# Fitting a helical minibinder to restriction endonuclease subunit S

This site posed a mixed chemical problem: aliphatic and aromatic side chains lay along helices and loops, interspersed with lysines, glutamates and an arginine. A partner had to cover nonpolar surface while accommodating the charges beside it. The target was a bacterial restriction endonuclease subunit S, possibly a single domain of it, and the binder was a 76-residue minibinder.

Target sequence: MNEFKTIKEICDIVVDCPHSTPKWTSGGKIVIRNNNIKNGYIDLNNPSYTDEENFKKRIRRAIPQCGDVIITREAPMGEVGMIPENVECCLGQRMVLLRVNEKKCDRYYFLYCLQSRYVQHQISWSEGTGTTVSNLRIPHLEKIKIPYIPIEKQRKVASVIQCIEEKIEINKKINKNLAA

Starting binder: DDDDYLQVAFYRIKRIVLEKIVEALKDDRDAEEIIRKIKYLLKKLERALDSDSDDGDFIKKAEKALKAVFSDDDDD

Here is the predicted structure of the unmutated complex.
């Protein structure tokens, strides 16, 4: 019941974004920015873009894929979102790409655990100094502990939260249809 | 904006449910008490949504899933 695993143990990929400022263009390849990431989602209704050359440089270490989780490193720190289906993108600045090993950890369970107070405290707390931090370093991120239970049970936990999200989404559609 | 206020309240209930699950997984807490509290929050959510579909089916599914998560009967 009290088993834990670190992000390093359950992820196949933990990759920092390129630190350079993207070359912004009016169209082209999508660049995920910090303000796109909130509440477990990546909002791309009004995306930022870069050209093909800059895009290729920005995916050199890893090509972002559906189901990858992005976490912001600073300003704000610890915001998370999952890359949706059918999106070709690269990362902006001050964020980290996380890809779970699906044989070890359900991607939605992982996403939800990252949003919990237990994990968020570990993100903001420096064990070495006993104080809060404002920038999430990769070695610190890799040591963050996730409650670890068998994967079939992880899926059951995720399903509870997903059912709540589905109810909320249905209510949003009804309210939009009633708005005059 | 009333719609924005309701959506904030719904996401807050989601977060509280998540927190109770994670606390139960992190510690050896009384699973029965945690499940009871979660059922109460889900009933509040269902009433606020004023959903007539599947009267409590959502809550029964959630309870079943949570009981399986906290069961000691997982040696398979």
């Amino acid at each position: 019941m009290n088993e834990f695993k670190t992000i390093k143990e359950i992820c196949d990929i933990v990759v920092d974004c390129p630190h350079s400022t993207p070359k912004w263009t009016s169209g082209g390849k999508i660049v995920i920015r910090n303000n796109n990431i909130k509440n477990g989602y990546i909002d791309l209704n009004n995306p930022s873009y870069t050209d093909e050359e800059n895009f290729k440089k920005r995916i050199r270490r890893a090509i972002p894929q559906c189901g990858d989780v992005i976490i912001t490193r600073e300003a704000p720190m610890g915001e998370v979102g999952m890359i949706p289906e059918n999106v070709e993108c690269c990362l902006g600045q001050r964020m980290v790409l996380l890809r779970v090993n699906e044989k070890k950890c359900d991607r939605y369970y992982f996403l939800y655990c990252l949003q919990s107070r237990y994990v968020q405290h570990q993100i903001s707390w420096s064990e070495g100094t006993g104080t809060t931090v404002s920038n999430l370093r990769i070695p610190h991120l890799e040591k963050i502990k996730i409650p670890y239970i068998p994967i079939e049970k992880q899926r059951k936990v995720a399903s509870v939260i997903q059912c709540i999200e589905e109810k909320i989404e249905i209510n949003k559609k009804i309210n939009k249809n009633l708005a005059a | 904006d009333d719609d924005d206020y309701l959506q904030v309240a719904f996401y807050r209930i989601k977060r509280i449910v998540l927190e109770k699950i994670v606390e139960a997984l992190k510690d050896d807490r009384d699973a029965e008490e945690i499940i009871r509290k979660i059922k109460y929050l889900l009933k509040k959510l269902e009433r606020a949504l004023d959903s007539d579909s599947d009267d409590g089916d959502f809550i029964k599914k959630a309870e079943k899933a949570l009981k399986a998560v906290f069961s000691d009967d997982d040696d398979d």

Every structure and binding outcome here was computed rather than measured.

## 1. E19Q and L25K

Binder Glu19 lay against target Ser116 and Arg117, hydrogen-bonding to the latter's backbone, while Leu25 touched target Tyr109 and Ile149. When E19Q and L25K were made, predicted binding went down sharply. No reliable complex emerged. A lysine charge in a nonpolar patch was the likelier cause, although neither swap was isolated.

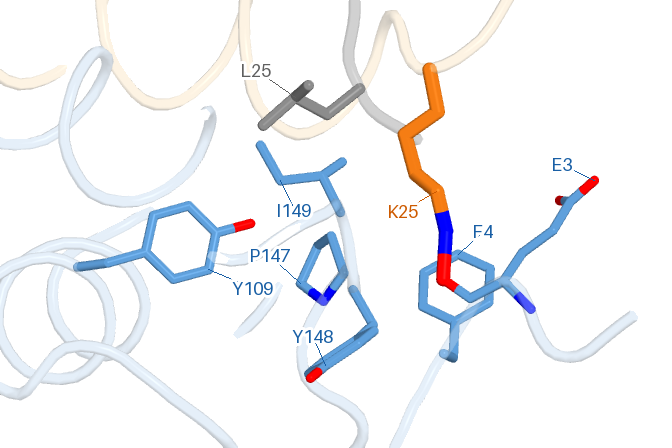
L25K near target Tyr109, Pro147 and Ile149, with the old side chain gray, the new one orange and target residues blue. Here and below, any dashes link polar atoms that lie close in one sampled model; the discussion ignores those that don't recur across predictions.

## 2. K14A, I21R, L25I and L42I

Binder Lys14 formed a salt bridge with target Glu165. Ile21 touched target Val157, Leu25 target Tyr109 and Ile149, and Leu42 target Ile164. Carrying these swaps, the binder formed a far weaker predicted interaction than the running best, and its placement was uncertain. Losing the salt bridge and pushing arginine against valine could both have contributed.

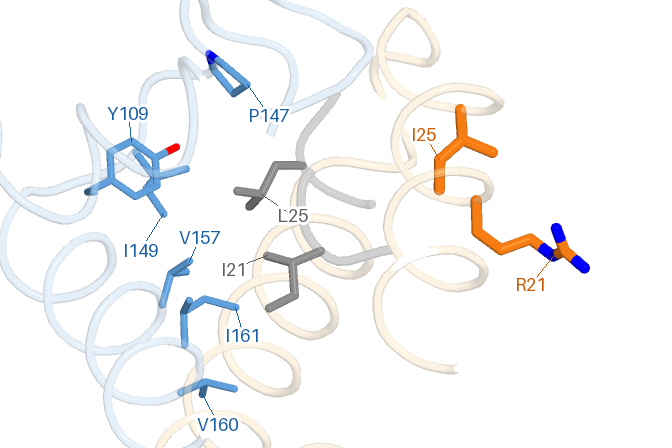
I21R and L25I near target Tyr109, Ile149 and Val157.

## 3. F10L and D28G

Binder Phe10 rested on target Ile168 and Asn171, while loop residue Asp28 grazed the target's N-terminus. Computed affinity following these swaps turned out essentially unchanged, and they were not kept. The binder repositioned, with Leu10 against target Lys167 and Ile168, suggesting that another hydrophobic side chain could stand in for the ring.

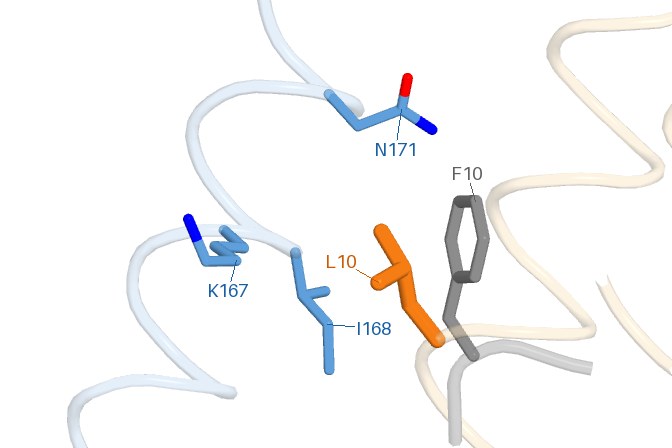
F10L beside target Lys167, Ile168 and Asn171.

## 4. K14F, E23S, L49D and D74H

Binder Lys14 paired with target Glu165, and Leu49 touched target Lys167 and Asn171. Binder Glu23 and Asp74 made little or no contact. Modelled binding after these swaps was much weaker, with no dependable arrangement. Phenylalanine could not preserve the salt bridge, and aspartate removed nonpolar surface; either might have mattered.

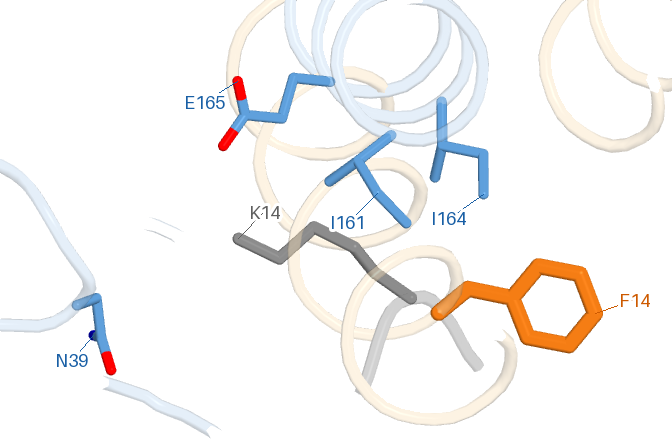
K14F near target Ile161, Ile164 and Glu165.

## 5. L45R and F70I

Leu45, in the binder's second helix, touched target Ile164, while Phe70, in its third, had no lasting partner. As a variant of the running best, this mutant was predicted to be a far weaker binder. It could not be placed confidently, perhaps because arginine is costly to strip of water beside an isoleucine.

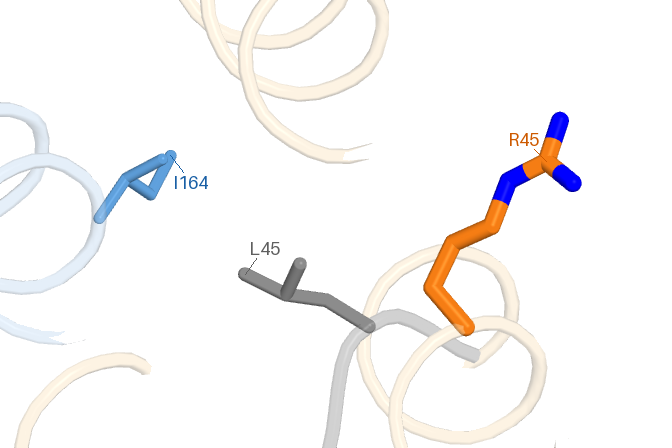
L45R beside target Ile164.

## 6. Y11F and I59R

Tyr11, in the binder's first helix, leaned on target Ile168, while binder Ile59 had no regular target contact. With Y11F and I59R made, predicted binding went up, and this mutant became the running best.

Phe11 still met target Ile168, and Arg59 stayed off the interface. The binder moved, bringing Ile21 to target Ile161 and Val22 to target Tyr118, while its other helices shed some contacts. Removing the hydroxyl may have suited the nonpolar neighbour, but an indirect effect of I59R remained possible.

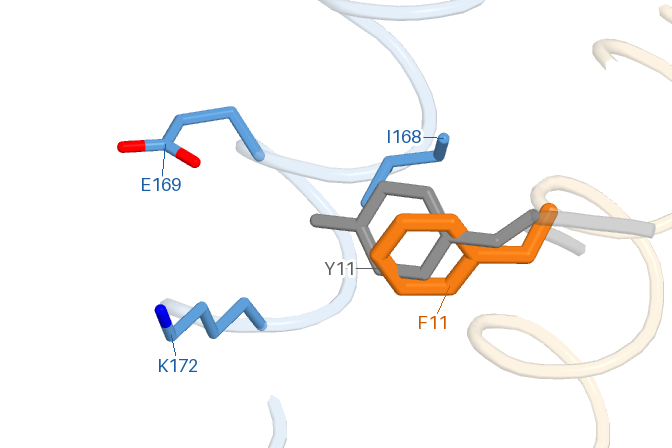
Y11F near target Ile168, Glu169 and Lys172.

## 7. D3E and K26A

Binder Asp3 had no stable partner, and Lys26 lay against target Phe4 and Tyr118. Carrying both swaps, the binder formed a weaker computed interaction than the running best. Ala26 still reached both rings, and contacts appeared elsewhere, so the contacts did not explain the decline. Possibly lysine's long hydrocarbon stem covered the rings more fully.

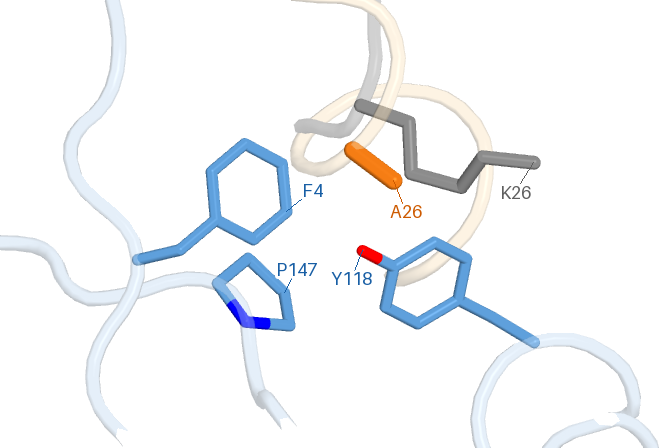
K26A beside target Phe4, Tyr118 and Pro147.

## 8. R15Q, L18K, K39E and L42I

Binder Arg15 hydrogen-bonded to the target's Gln115 backbone, and Leu18 sat against target Tyr112, Gln115 and Ser116. Lys39 touched target Val160, and Leu42 target Cys163 and Ile164. Predicted affinity following these swaps turned out far lower.

Gln15 lost the backbone bond, and Ile42 kept its neighbours. Lys18 hydrogen-bonded to target Gln115 but lay against target Tyr112 and Ile161, while Glu39 paired with target Lys156. The new polar contacts probably could not repay the lost bond and a partly buried charge.

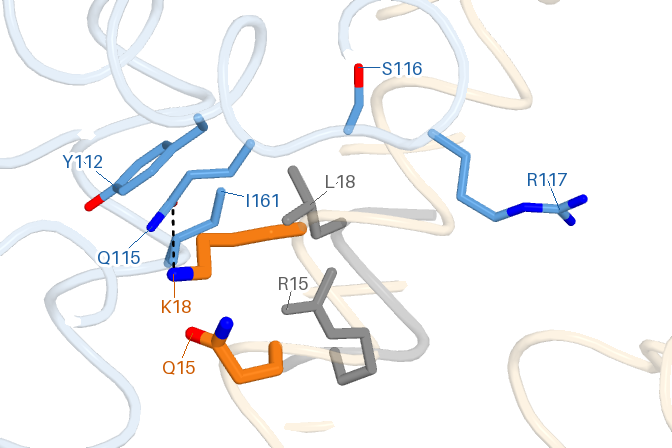
L18K and R15Q near target Tyr112, Gln115 and Ile161.

## 9. K14N and E46Q

Binder Lys14 and Glu46 formed salt bridges with target Glu165 and Lys167, respectively. Binding after these swaps was predicted to be much weaker, and no trustworthy complex resulted. Neutral amides can hydrogen-bond but cannot form ion pairs, so losing one or both bridges was a plausible cause.

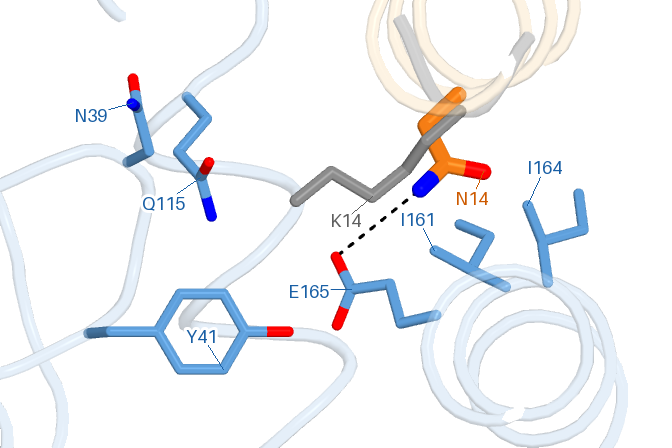
K14N near target Ile161, Ile164 and Glu165.

## 10. D3E, Q7K, K39A and L42G

Binder Asp3 was unengaged, and Gln7 skimmed target Ile168 and Lys172. Lys39 touched target Val160, and Leu42 target Cys163 and Ile164. As a variant of the running best, this mutant was a stronger predicted binder, and all four swaps were carried forward.

Lys7 met target Tyr41 and formed a salt bridge with target Glu169, despite the nearby positive charge of target Lys172. Binder Glu3 remained free, and Ala39 and Gly42 made only glancing contact. The binder settled differently, with Phe10 reaching target Ile161 and Ile164, and Leu6 target Ile168. Smaller side chains on the second helix may have permitted this fit, but no single swap could be credited.

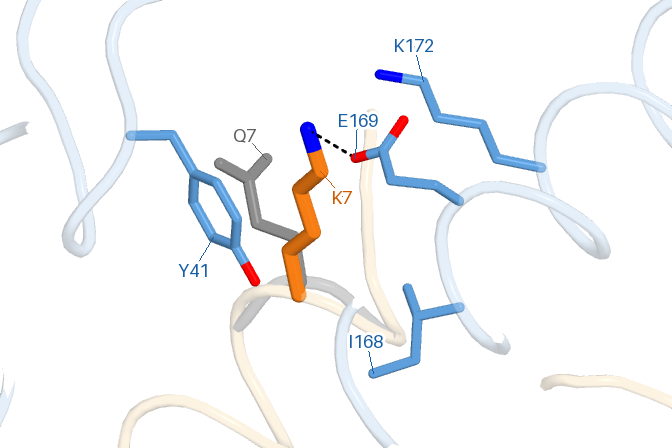
Q7K among target Tyr41, Glu169 and Lys172.

## 11. F10Y, R15L, E32A and L49I

Binder Phe10 covered target Ile161, Ile164 and Ile168, and Arg15 bonded to the target's Gln115 backbone. Glu32 paired with target Lys153, and Leu49 touched target Lys167 and Ile168. When these swaps were made, computed binding fell steeply, leaving no credible placement. A hydroxyl among isoleucines, or the loss of either polar link, could have been responsible.

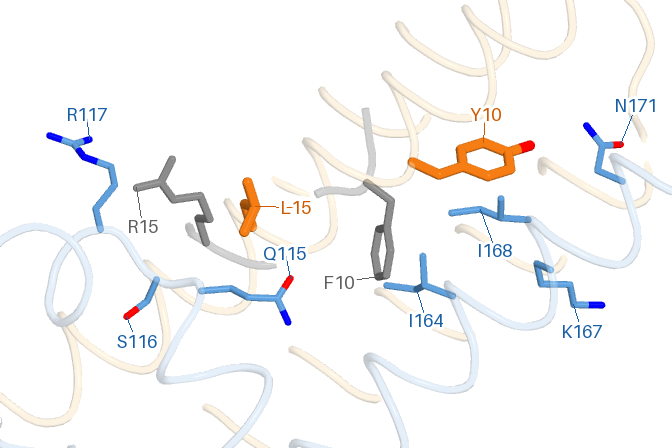
F10Y and R15L near target Gln115, Arg117, Ile164 and Ile168.

## 12. D4W, R15P, L25D and D55E

Binder Asp4 paired with target Lys172, Arg15 bonded to target Gln115, and Leu25 nestled against target Phe4, Pro147 and Ile149. Binder Asp55 was unengaged. Carrying these swaps, the binder formed a far weaker modelled interaction than the running best. Its position was unresolved, but proline probably disturbed the first helix, and aspartate seemed ill suited to the nonpolar patch.

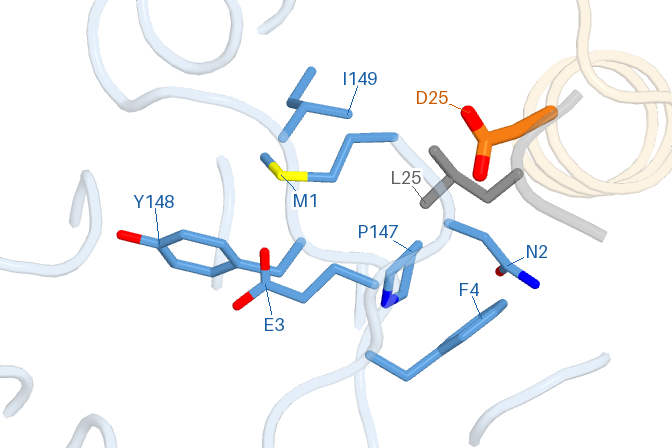
L25D near target Phe4, Pro147 and Ile149.

## 13. F11Y, R15Q, L18I and K26G

Binder Phe11 touched target Asn39 and Gln115, and Arg15 target Gln115 and Arg117. Leu18 met target Tyr112 and Cys113, and Lys26 target Phe4 and Tyr118. Expected affinity following these swaps turned out much lower.

Tyr11 reached target Tyr41, and Gln15 kept the backbone bond to target Gln115. However, Ile18 left target Cys113, Gly26 lost both rings, and the binder moved. Lost aromatic contact and poorer helix formers at binder positions 18 and 26 were plausible causes.

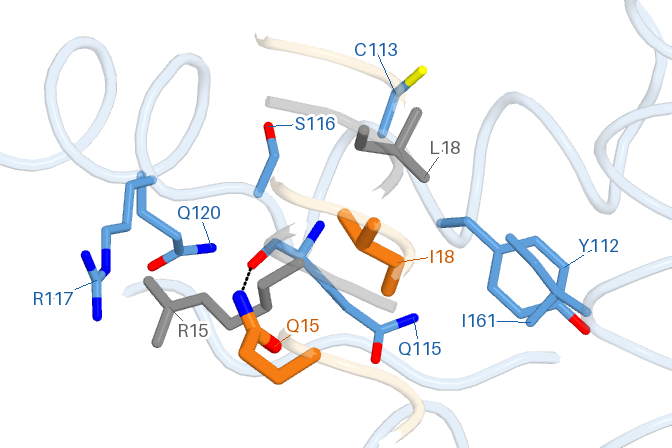
L18I and R15Q near target Tyr112, Cys113, Gln115 and Arg117.

## 14. L18I and V69L

Binder Leu18 contacted target Tyr112 and Cys113, while binder Val69 lay off the interface. Predicted binding after these swaps was far weaker.

Ile18 met target Tyr112, Gln115, Ser116 and Ile161, and Leu69 remained unengaged. As in the preceding mutant, binder Leu6, Lys7 and Phe10 lost target Ile168, Tyr41 and Ile161, respectively. That repetition suggested that isoleucine, branching close to the backbone, displaced the helix, although L18I was never tested alone.

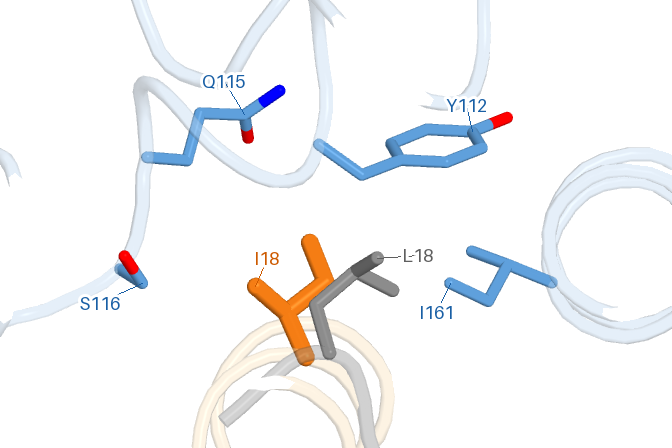
L18I beside target Tyr112, Gln115, Ser116 and Ile161.

## 15. G42T, L45V, E46P and L49F

Along the binder's second helix, Gly42 grazed the target, while Leu45, Glu46 and Leu49 together covered target Cys163, Ile164, Lys167 and Ile168. As a variant of the running best, this mutant was computed to be a much weaker binder.

Thr42 engaged target Cys163 and Lys167, but the other new residues scarcely reached the surface. Salt bridges to target Glu165 and Lys167 disappeared. Proline, which lacks a backbone amide hydrogen, may have distorted the helix.

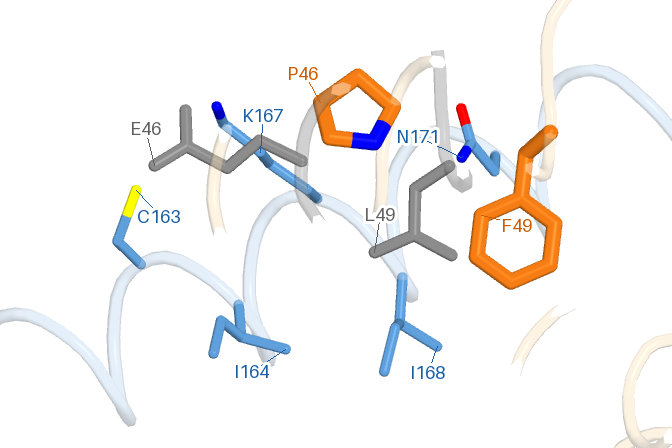
L49F and E46P near target Ile164, Lys167 and Ile168.

## 16. K7I and E23D

Binder Lys7 touched target Tyr41 and Glu169, while binder Glu23 had no consistent partner. With these swaps made, predicted binding stayed roughly level, and the running best was retained. Ile7 rested against target Asn39 and Tyr41. The salt bridge seemed dispensable, perhaps offset by nonpolar contact and less repulsion from target Lys172.

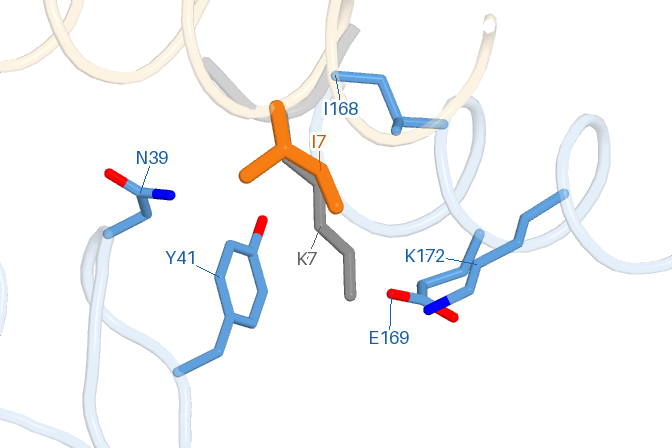
K7I near target Asn39, Tyr41 and Glu169.

## 17. E19N and D54T

Binder Glu19 hydrogen-bonded to the backbone of target Arg117 and Tyr118, while Asp54 sat unengaged in a binder loop. Carrying these swaps, the binder formed a predicted interaction that about matched the running best, and they were not adopted. Asn19 still touched target Arg117 and bonded to target Tyr118, suggesting that a neutral polar group sufficed.

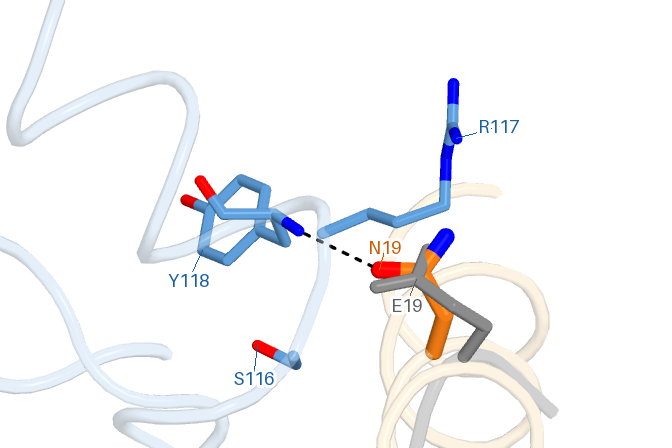
E19N beside target Ser116, Arg117 and Tyr118.

## The resulting design and the target's preferences

The best design overall was mutant 10, carrying D3E, Q7K, Y11F, K39A, L42G and I59R relative to the start.

Final binder: DDEDYLKVAFFRIKRIVLEKIVEALKDDRDAEEIIRKIAYLGKKLERALDSDSDDGDFRKKAEKALKAVFSDDDDD

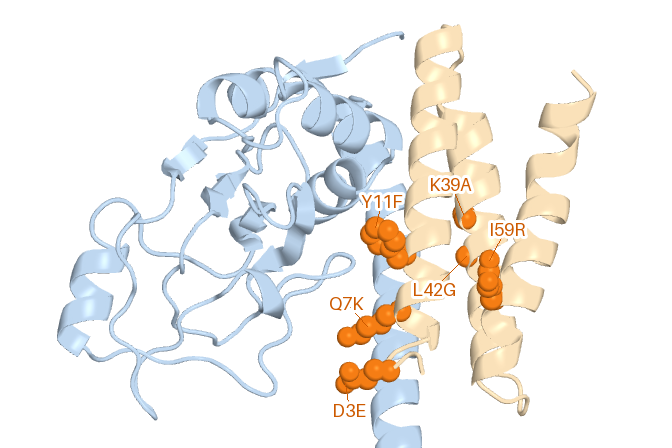
The final complex, with the target pale blue, the binder pale orange and side chains that differ from the start as orange spheres.

The predictions favored a first helix with hydrophobic side chains at binder positions 10, 18, 21, 22 and 25, covering the target from its isoleucine-rich helix to Phe4 and Ile149. Leucine appeared preferable at 18, and a long side chain at 26. The favored binder also kept Lys14 opposite target Glu165, backbone-binding polar groups at 15 and 19, and Leu45, Glu46 and Leu49 on its second helix. It accommodated small residues at 39 and 42, and either lysine or isoleucine at 7.

Because swaps always came in groups, these assignments remained inferences. The predictions argued against charges at binder positions 18, 21, 25 and 45, isoleucine at 18, removal of Lys14, and proline in either contacting helix.